User: The target is a STAS domain-containing protein from Vibrio, possibly just one domain of it, and the binder is an antibody Fv.

Target sequence: MDCLLPESLDISTVLDTTTQYQHWLTQASTLHINASEVVRVDAAGIQALTALFLTAKRNQIEVQLINPTNLLLEGISTLGLKEQFEKSNSVGE

Starting design: VH: EVQLVQSGAEVKKPGESLKISCKGSGYNFDFHLIGWVRQMPGKGLEWMGIIALLVGIARYSPSFQGQVTISADKSITTAYLQWSSLKASDTAMYYCARIEPKEYGRFDLLWGQGTLVTVSS VL: DIVMTQTPLSSPVTLGQPASISCRSSQSLLNSQGNSLLSWLQQRPGQPPRLLIYEASKKASGVPDRFSGSGAGTDFTLKISRVEAEDVGVYYCMQHLQGPFTFGGGTKVEIK

Here is the predicted structure of the unmutated complex.
Amino acid sequence: MDCLLPESLDISTVLDTTTQYQHWLTQASTLHINASEVVRVDAAGIQALTALFLTAKRNQIEVQLINPTNLLLEGISTLGLKEQFEKSNSVGE
Amino acid sequence: EVQLVQSGAEVKKPGESLKISCKGSGYNFDFHLIGWVRQMPGKGLEWMGIIALLVGIARYSPSFQGQVTISADKSITTAYLQWSSLKASDTAMYYCARIEPKEYGRFDLLWGQGTLVTVSS
Amino acid sequence: DIVMTQTPLSSPVTLGQPASISCRSSQSLLNSQGNSLLSWLQQRPGQPPRLLIYEASKKASGVPDRFSGSGAGTDFTLKISRVEAEDVGVYYCMQHLQGPFTFGGGTKVEIK
């Protein structure tokens, strides 16, 4: 299932995106989270996205971050959350 | 305005355990990061680690990995720094800081008042 | 870890005269948007630190105009155009490009 993230992942959008994430988790066993449009992030938005990945993995839903912008990758790295977005083929870590 | 309120000063002996707290306010507290910073007497500032409050994930600076535990209780908007066995070298001022990496490279910090920990034999 | 090096360690200054503090990082602090993720903090005696400058040159809210930051990449400077008595304290540079965040060693500004 292809899931497009909005341009902003921040405190102003976090309630709406969390609702959308909960919906996606009910729709498929594989989620491709397309981050190609993300140009605004803060710690709230990045943590909410992290919670999506944690919840998907806990429920045995395959989840992958697709086409992340440099801004998003840098925000994830600043918060120290990179491991949470690694592909499921990171087995053995 | 939002404030970080730390627990009071502590006087301990080597080998004792300790857990100090940093209480924030506001219903958006969970969406931030809390960091802990050590300042040894007469020395500079050192980042110890951070916790991402929403997901409960702590990351430590290498010299502090395995030396302390950073945790949080979101239900009371509180972060913690904890030692299982204090050493005299743990004598320092400890600050908590709310970290908000914002869009376009902005970086916002709100500091607690500090907790003085004295460990003496 | 990104190592941050500050000079000088101590900067005694006559009241009303300028002060200049240098900070060098072991690697570039530029992000993909061309911003340097370098902050300057002030710690007055007996107080917690306070954010002065973010993104190398942008003043935080409530910071007097006499404070300015400059530099990019690896070399940064904090200037106080006219030192006042309230400016006494220790100044730190800090990188937040990547975790773990790291501080410079600090520069003590004092009135001579």
């Amino acid at each position: 299932m292809d899931c497009l993230l909005p341009e902003s992942l921040d405190i102003s959008t976090v309630l709406d995106t969390t609702t959308q994430y909960q919906h996606w988790l009910t729709q498929a066993s594989t989620l491709h989270i397309n981050a190609s449009e993300v140009v605004r992030v803060d710690a709230a938005g990045i943590q909410a996205l992290t919670a999506l990945f944690l919840t998907a993995k806990r429920n045995q839903i395959e989840v992958q971050l697709i086409n992340p912008t440099n801004l998003l990758l840098e925000g994830i790295s600043t918060l120290g959350l990179k491991e949470q977005f690694e592909k499921s083929n990171s087995v053995g870590e | 305005e939002v404030q970080l309120v730390q627990s009071g000063a502590e006087v301990k002996k080597p080998g004792e355990s300790l857990k100090i707290s940093c209480k924030g306010s506001g219903y958006n507290f969970d969406f931030h990061l809390i960091g802990w910073v050590r300042q040894m007497p007469g020395k500079g500032l050192e980042w110890m680690g951070i916790i991402a409050l929403l997901v409960g994930i702590a990351r430590y600076s290498p010299s502090f990995q395995g030396q302390v535990t950073i945790s949080a209780d979101k239900s009371i908007t509180t972060a913690y720094l904890q030692w299982s066995s204090l050493k005299a070298s743990d004598t320092a001022m400890y600050y908590c800081a709310r970290i908000e990496p914002k869009e376009y490279g902005r970086f916002d910090l709100l500091w607690g008042q500090g907790t003085l920990v004295t460990v003496s034999s | 870890d990104i190592v941050m090096t500050q000079t000088p360690l101590s900067s005694p200054v006559t009241l009303g005269q300028p002060a200049s503090i240098s900070c060098r990082s072991s690697q570039s602090l530029l992000n993909s948007q061309g911003n340097s993720l370098l902050s300057w903090l002030q710690q007055r005696p007996g107080q917690p630190p306070r954010l002065l400058i973010y993104e190398a040159s942008k003043k935080a809210s409530g910071v007097p105009d006499r404070f300015s930051g400059s530099g990019a990449g690896t070399d940064f400077t904090l200037k106080i155009s006219r030192v006042e008595a309230e400016d006494v304290g220790v100044y730190y540079c800090m990188q937040h490009l990547q975790g773990p965040f790291t501080f410079g060693g600090g520069t003590k500004v004092e009135i001579k």

What is the site like?

Model: It is mostly helical, with neighbouring loops, and mixes hydrophobic patches with polar and charged groups. All the structures and binding outcomes here are computed predictions, not measurements. Antibody residues are marked HC for heavy chain or LC for light chain, and numbered sequentially along each chain.

User: What does the first step, L to I at HC position 54, do?

Model: HC L54, in CDR-H2, rests against target Q47 and A48, and its backbone hydrogen-bonds to Q47. The variant is predicted to bind far worse. It has no reliable pose to inspect, but isoleucine's branch beside the backbone may crowd this part of the loop. The start remains the incumbent, meaning the best design so far.

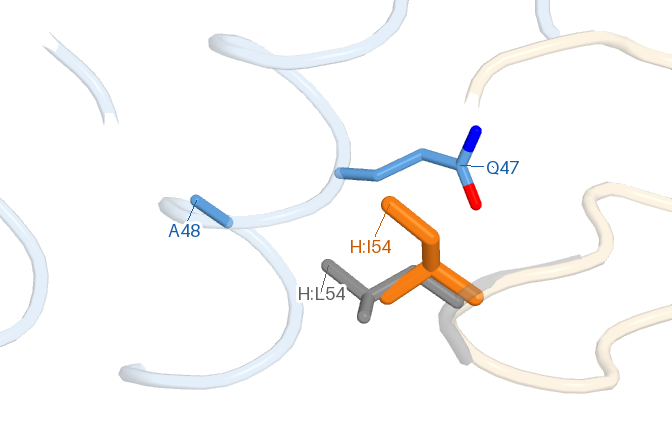
L to I at HC position 54 near target Q47 and A48, with the old side chain gray, the new one orange and target residues blue. Throughout, dashed lines are the polar contacts of just the one model drawn; the text counts only contacts that most of the models share.

User: And L to P at HC position 53?

Model: HC L53 hydrogen-bonds to target Q47 through its backbone. Predicted binding is about the same, so the incumbent stays. Proline, which lacks a backbone NH, only grazes Q47. HC V55 also loses its bond to that glutamine, while HC D30 gains one, which may compensate.

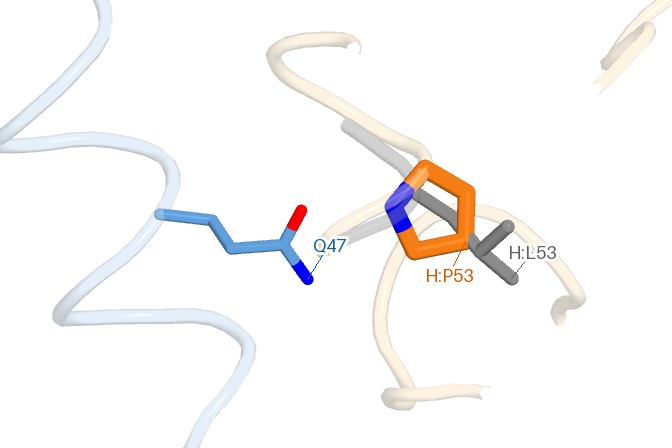
L to P at HC position 53, with target Q47.

User: What about E to Y at HC position 103?

Model: HC E103, in CDR-H3, just brushes target R40 and V41. The swap leaves predicted binding essentially unchanged and is not kept. Tyrosine lies more fully against both residues, but that extra contact apparently adds little.

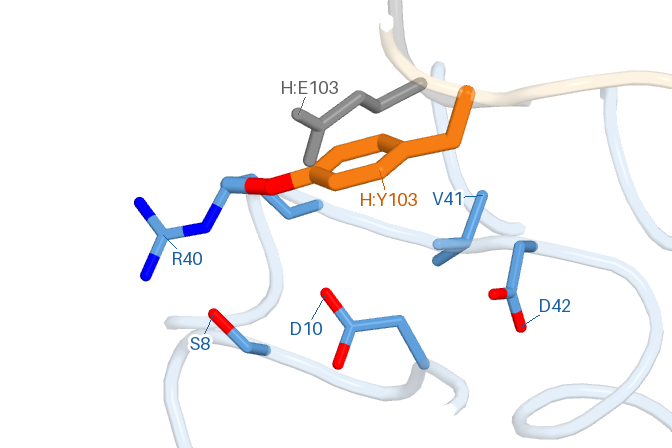
E to Y at HC position 103, with target R40, V41 and D42.

User: How does S to R at LC position 32 fare?

Model: LC S32, in CDR-L1, touches target N70 and hydrogen-bonds to target E74 through both backbone and side chain. Arginine makes a far poorer predicted binder, with no dependable pose, and is dropped. Although its charge complements the glutamate, it probably cannot fit where the small serine sits.

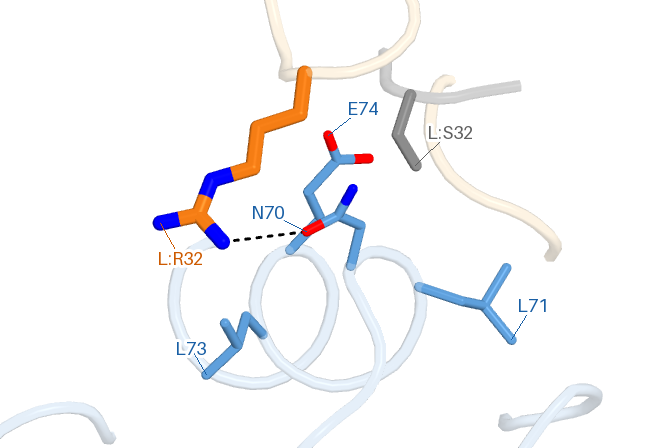
S to R at LC position 32, with target N70, L71 and E74.

User: What happens with F to Y at HC position 31?

Model: HC F31, in CDR-H1, covers target I11, V14 and A44, with a backbone bond to target Q47. The tyrosine variant is predicted to bind better and becomes the incumbent. Its ring covers the same hydrophobic patch and the bond persists, so the contacts don't explain the gain.

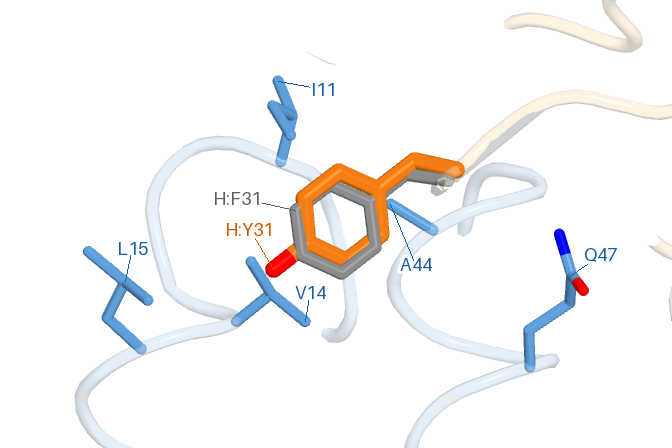
F to Y at HC position 31, with target I11, V14, A44 and Q47.

User: And G to L at LC position 99?

Model: LC G99, in CDR-L3, skims target S77 and T78. This swap is predicted to strengthen binding and is carried forward. Leucine extends that light contact to target L79 and G80, while HC L54 loses contact with target A48 and LC L97 loses its backbone bond to target T78. Leucine may fill space or steady the loop, though the contacts give no clear reason.

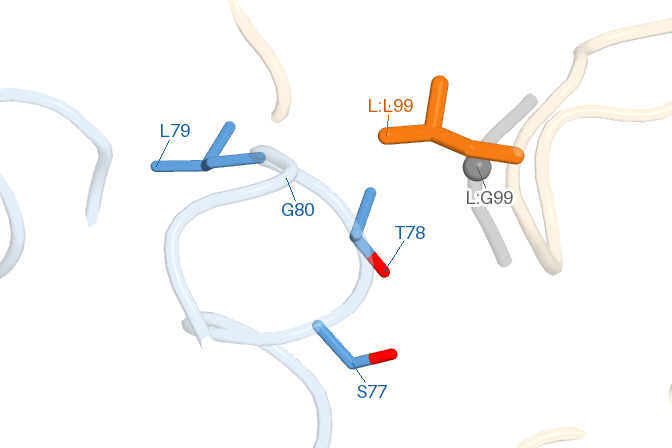
G to L at LC position 99, with target S77, T78, L79 and G80.

User: What if a step combines D to T at HC position 30, A to N at HC position 52 and R to G at HC position 59?

Model: HC D30 grazes target Q47, and HC A52 nestles against target Q47 and L81. HC R59 lies on target G80, hydrogen-bonds to its backbone and forms a salt bridge with target E83. The combination is predicted to bind far worse, so the incumbent holds. No trustworthy pose emerges. Crowding at the alanine's position or loss of the arginine's polar contacts could be responsible, but the effects can't be separated.

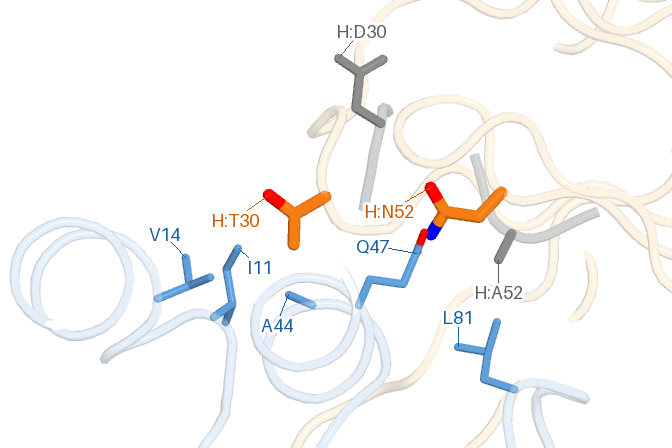
A to N at HC position 52 and D to T at HC position 30, laid onto the earlier design's pose, with target A44, Q47 and L81.

User: How does L to P at HC position 53 do on the present incumbent?

Model: HC L53 still offers its backbone to target Q47. This time proline gives a poorer predicted binder, and leucine stays. Proline again scarcely reaches Q47, while HC H32 loses its bond to that residue, HC A52 leaves target L81 and HC P101 leaves target L79. No replacement bond appears, which may be why a swap that is neutral in one background is costly in another.

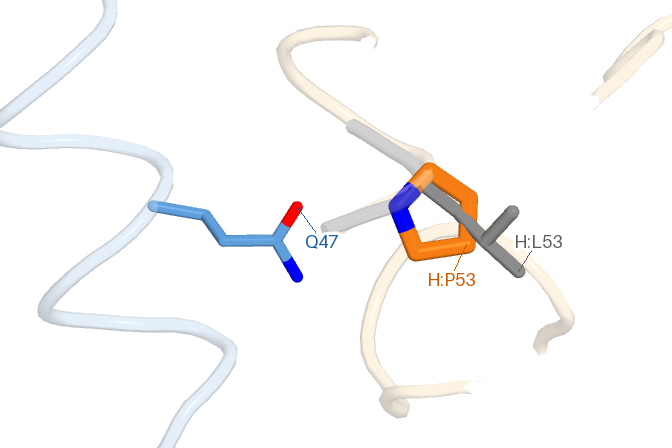
L to P at HC position 53, with target Q47.

User: What about H to Y at HC position 32, K to G at HC position 102 and E to S at HC position 103 together?

Model: HC H32 has a backbone bond to target Q47, HC K102 makes no lasting contact, and HC E103 brushes target V41. The variant is a better predicted binder, and all three swaps enter the incumbent.

HC S103 hydrogen-bonds to the backbone of target V41 through its own backbone and hydroxyl, and touches target L71. HC G102 skims target V41 and D42, and HC Y32 skims target I11, A43 and Q47. Elsewhere, HC Y31 moves its backbone bond from target Q47 to A44, HC L54 regains target A48, HC E100 meets target D42, and HC P101 leaves target A43 and L79. Smaller residues may let CDR-H3 settle against the target loop, but no single swap can be credited.

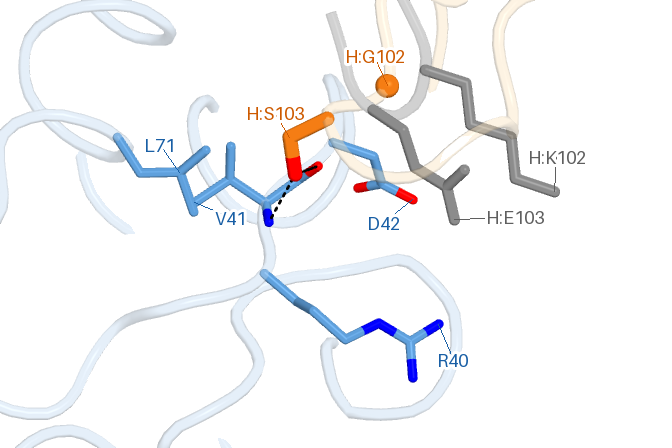
E to S at HC position 103 and K to G at HC position 102, with target V41, D42 and L71.

User: And E to M at HC position 100?

Model: HC E100 sits against the like-charged target D42 and hydrogen-bonds to the backbone of target A43. Methionine is predicted to bind about equally well, so glutamate stays. The new side chain lies along target D42, A43 and A44, and several CDR-H1 and CDR-H2 contacts shift. Relief from charge repulsion may be offset by the lost hydrogen bond.

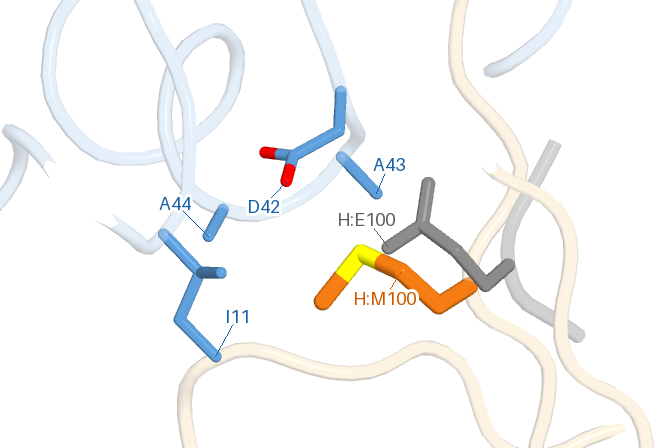
E to M at HC position 100, with target D42, A43 and A44.

User: What comes of V to L at HC position 55, R to Y at HC position 59 and S to Y at LC position 32?

Model: HC V55 fits against target Q47, T50, A51 and L54, with a backbone bond to Q47. HC R59 engages target G80 and E83, and LC S32 bonds to target E74. Together the swaps are predicted to weaken binding greatly, and none is kept. The antibody adopts a different pose: HC L55 meets target T18, Y21, Q22 and A51, HC Y59 meets target V14 and T18, and LC Y32 has no stable partner. The original arrangement probably cannot accommodate this set of bulky groups.

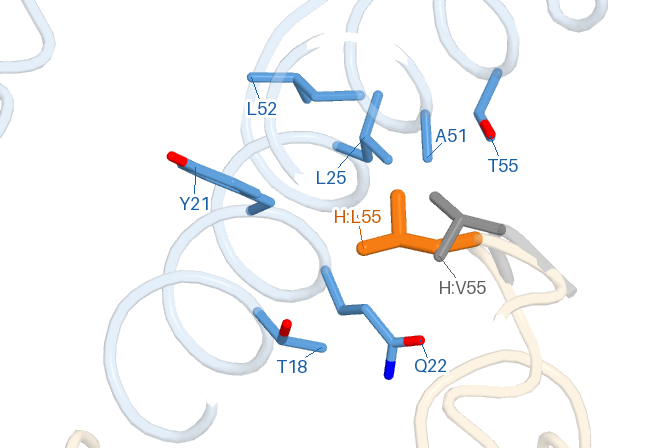
V to L at HC position 55, with the old binder laid onto the new pose, near target T18, Y21, Q22 and A51.

User: How about D to G at HC position 30?

Model: In the incumbent, the backbone of HC D30 hydrogen-bonds to target Q47. The glycine variant is predicted to bind worse and is set aside. Glycine makes no consistent contact, HC I50 leaves target L79, and HC S103 loses its backbone pairing with target V41 and its contact with target L71. HC Y31 regains its bond to target Q47 and HC P101 returns to target L79, but glycine's flexibility may loosen the interface overall.

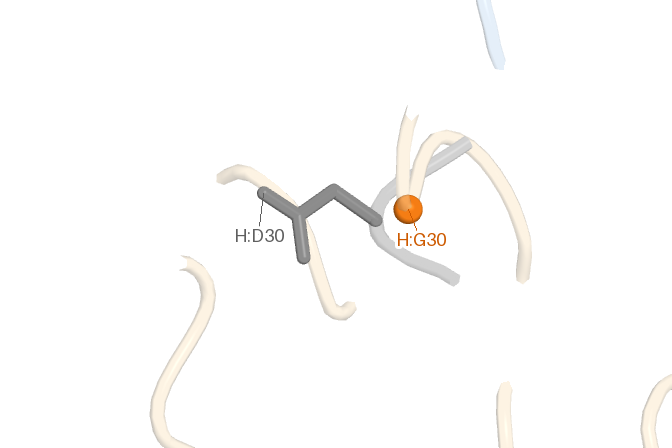
D to G at HC position 30, with no target residue close enough to draw.

User: What about V to T at HC position 55, R to L at HC position 106 and L to G at LC position 99?

Model: HC V55 holds its place by target Q47, T50, A51 and L54, HC R106 forms a salt bridge with target D42, and LC L99 now rests on target T78. This step yields a far poorer predicted binder, leaving the incumbent in place. HC T55 loses target Q47 but keeps its other neighbours, HC L106 has no steady partner, and LC G99 only skims target S77 and T78. HC D30 also loses its bond to target Q47. Added polarity, the missing salt bridge and the reversal of an earlier gain could each contribute.

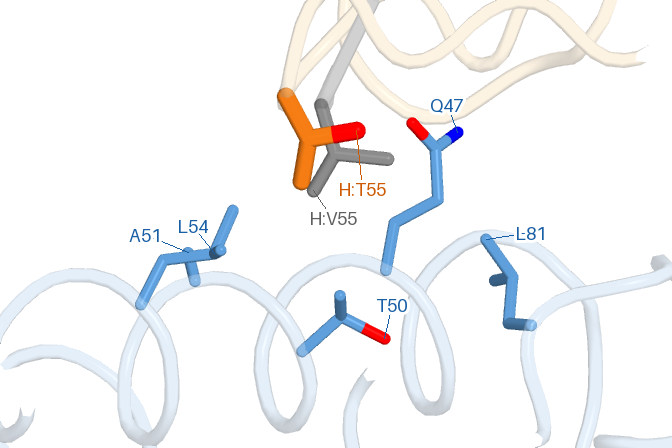
V to T at HC position 55, with target Q47, T50, A51 and L54.

User: And L to N at HC position 54?

Model: HC L54 touches target Q47 and A48, with its backbone bonded to Q47. Asparagine is predicted to weaken binding and is not adopted. It keeps the Q47 contacts but loses A48, while HC Y32 gains a backbone bond to target Q47. Since isoleucine also fares poorly, the position seems to need both leucine's hydrophobicity and its shape.

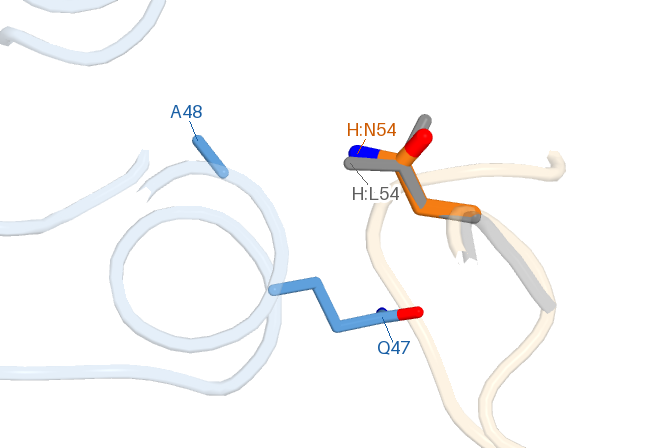
L to N at HC position 54, with target Q47 and A48.

User: What does Y to D at HC position 104 do?

Model: HC Y104 lies against target R40. The variant is predicted to bind worse, so tyrosine stays. Aspartate finds no stable contact, HC E100 loses its bond to target A43, and HC R106 loses its salt bridge with target D42. Aspartate may be too short to replace the ring, and it adds negative charge near an already acidic spot.

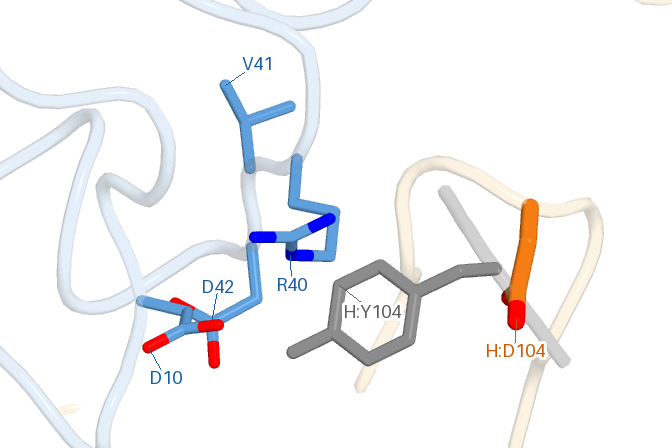
Y to D at HC position 104, with target D10, R40 and D42.

User: Which design ranks highest, and what does this target want from a binder?

Model: The incumbent carrying HC Y31, Y32, G102 and S103 with LC L99 ranks highest, and is predicted to bind far better than the start.

Final design: VH: EVQLVQSGAEVKKPGESLKISCKGSGYNFDYYLIGWVRQMPGKGLEWMGIIALLVGIARYSPSFQGQVTISADKSITTAYLQWSSLKASDTAMYYCARIEPGSYGRFDLLWGQGTLVTVSS VL: DIVMTQTPLSSPVTLGQPASISCRSSQSLLNSQGNSLLSWLQQRPGQPPRLLIYEASKKASGVPDRFSGSGAGTDFTLKISRVEAEDVGVYYCMQHLQLPFTFGGGTKVEIK

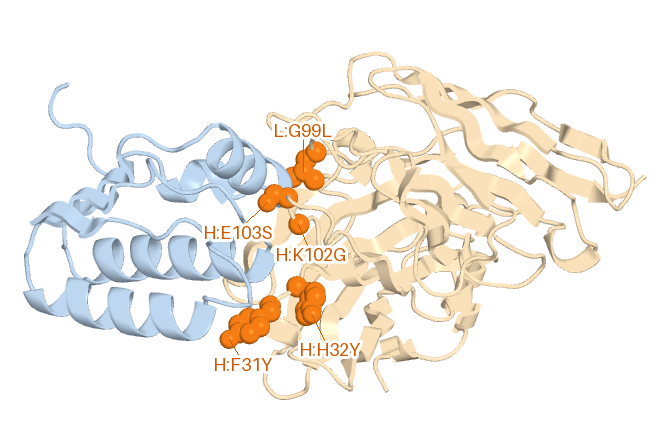
The whole final complex, with the target pale blue, the binder pale orange and side chains that differ from the start as orange spheres.

The predictions favor surrounding target Q47 with backbone hydrogen bonds from HC D30, L53, L54 and V55. Hydrophobic contacts frame that centre: tyrosine at HC position 31 over target I11, V14 and A44, leucine at HC position 54 on target A48, and HC V55 along the same helix. HC L33, I50, A52, I57 and P101, with LC L99 and F101, cover target T78, L79 and L81.

At the polar edges, the favored design pairs HC R59 with target E83 and HC R106 with target D42. Small serines at LC position 32 and HC position 103 bond to target E74 and V41 respectively, and the ring of HC Y104 lies on target R40.

The predictions argue against isoleucine or asparagine at HC position 54, glycine at HC position 30, aspartate at HC position 104 and arginine at LC position 32. Proline at HC position 53 is neutral at best. Keeping HC A52, V55, R59 and R106 looks prudent, though that evidence comes only from combined swaps.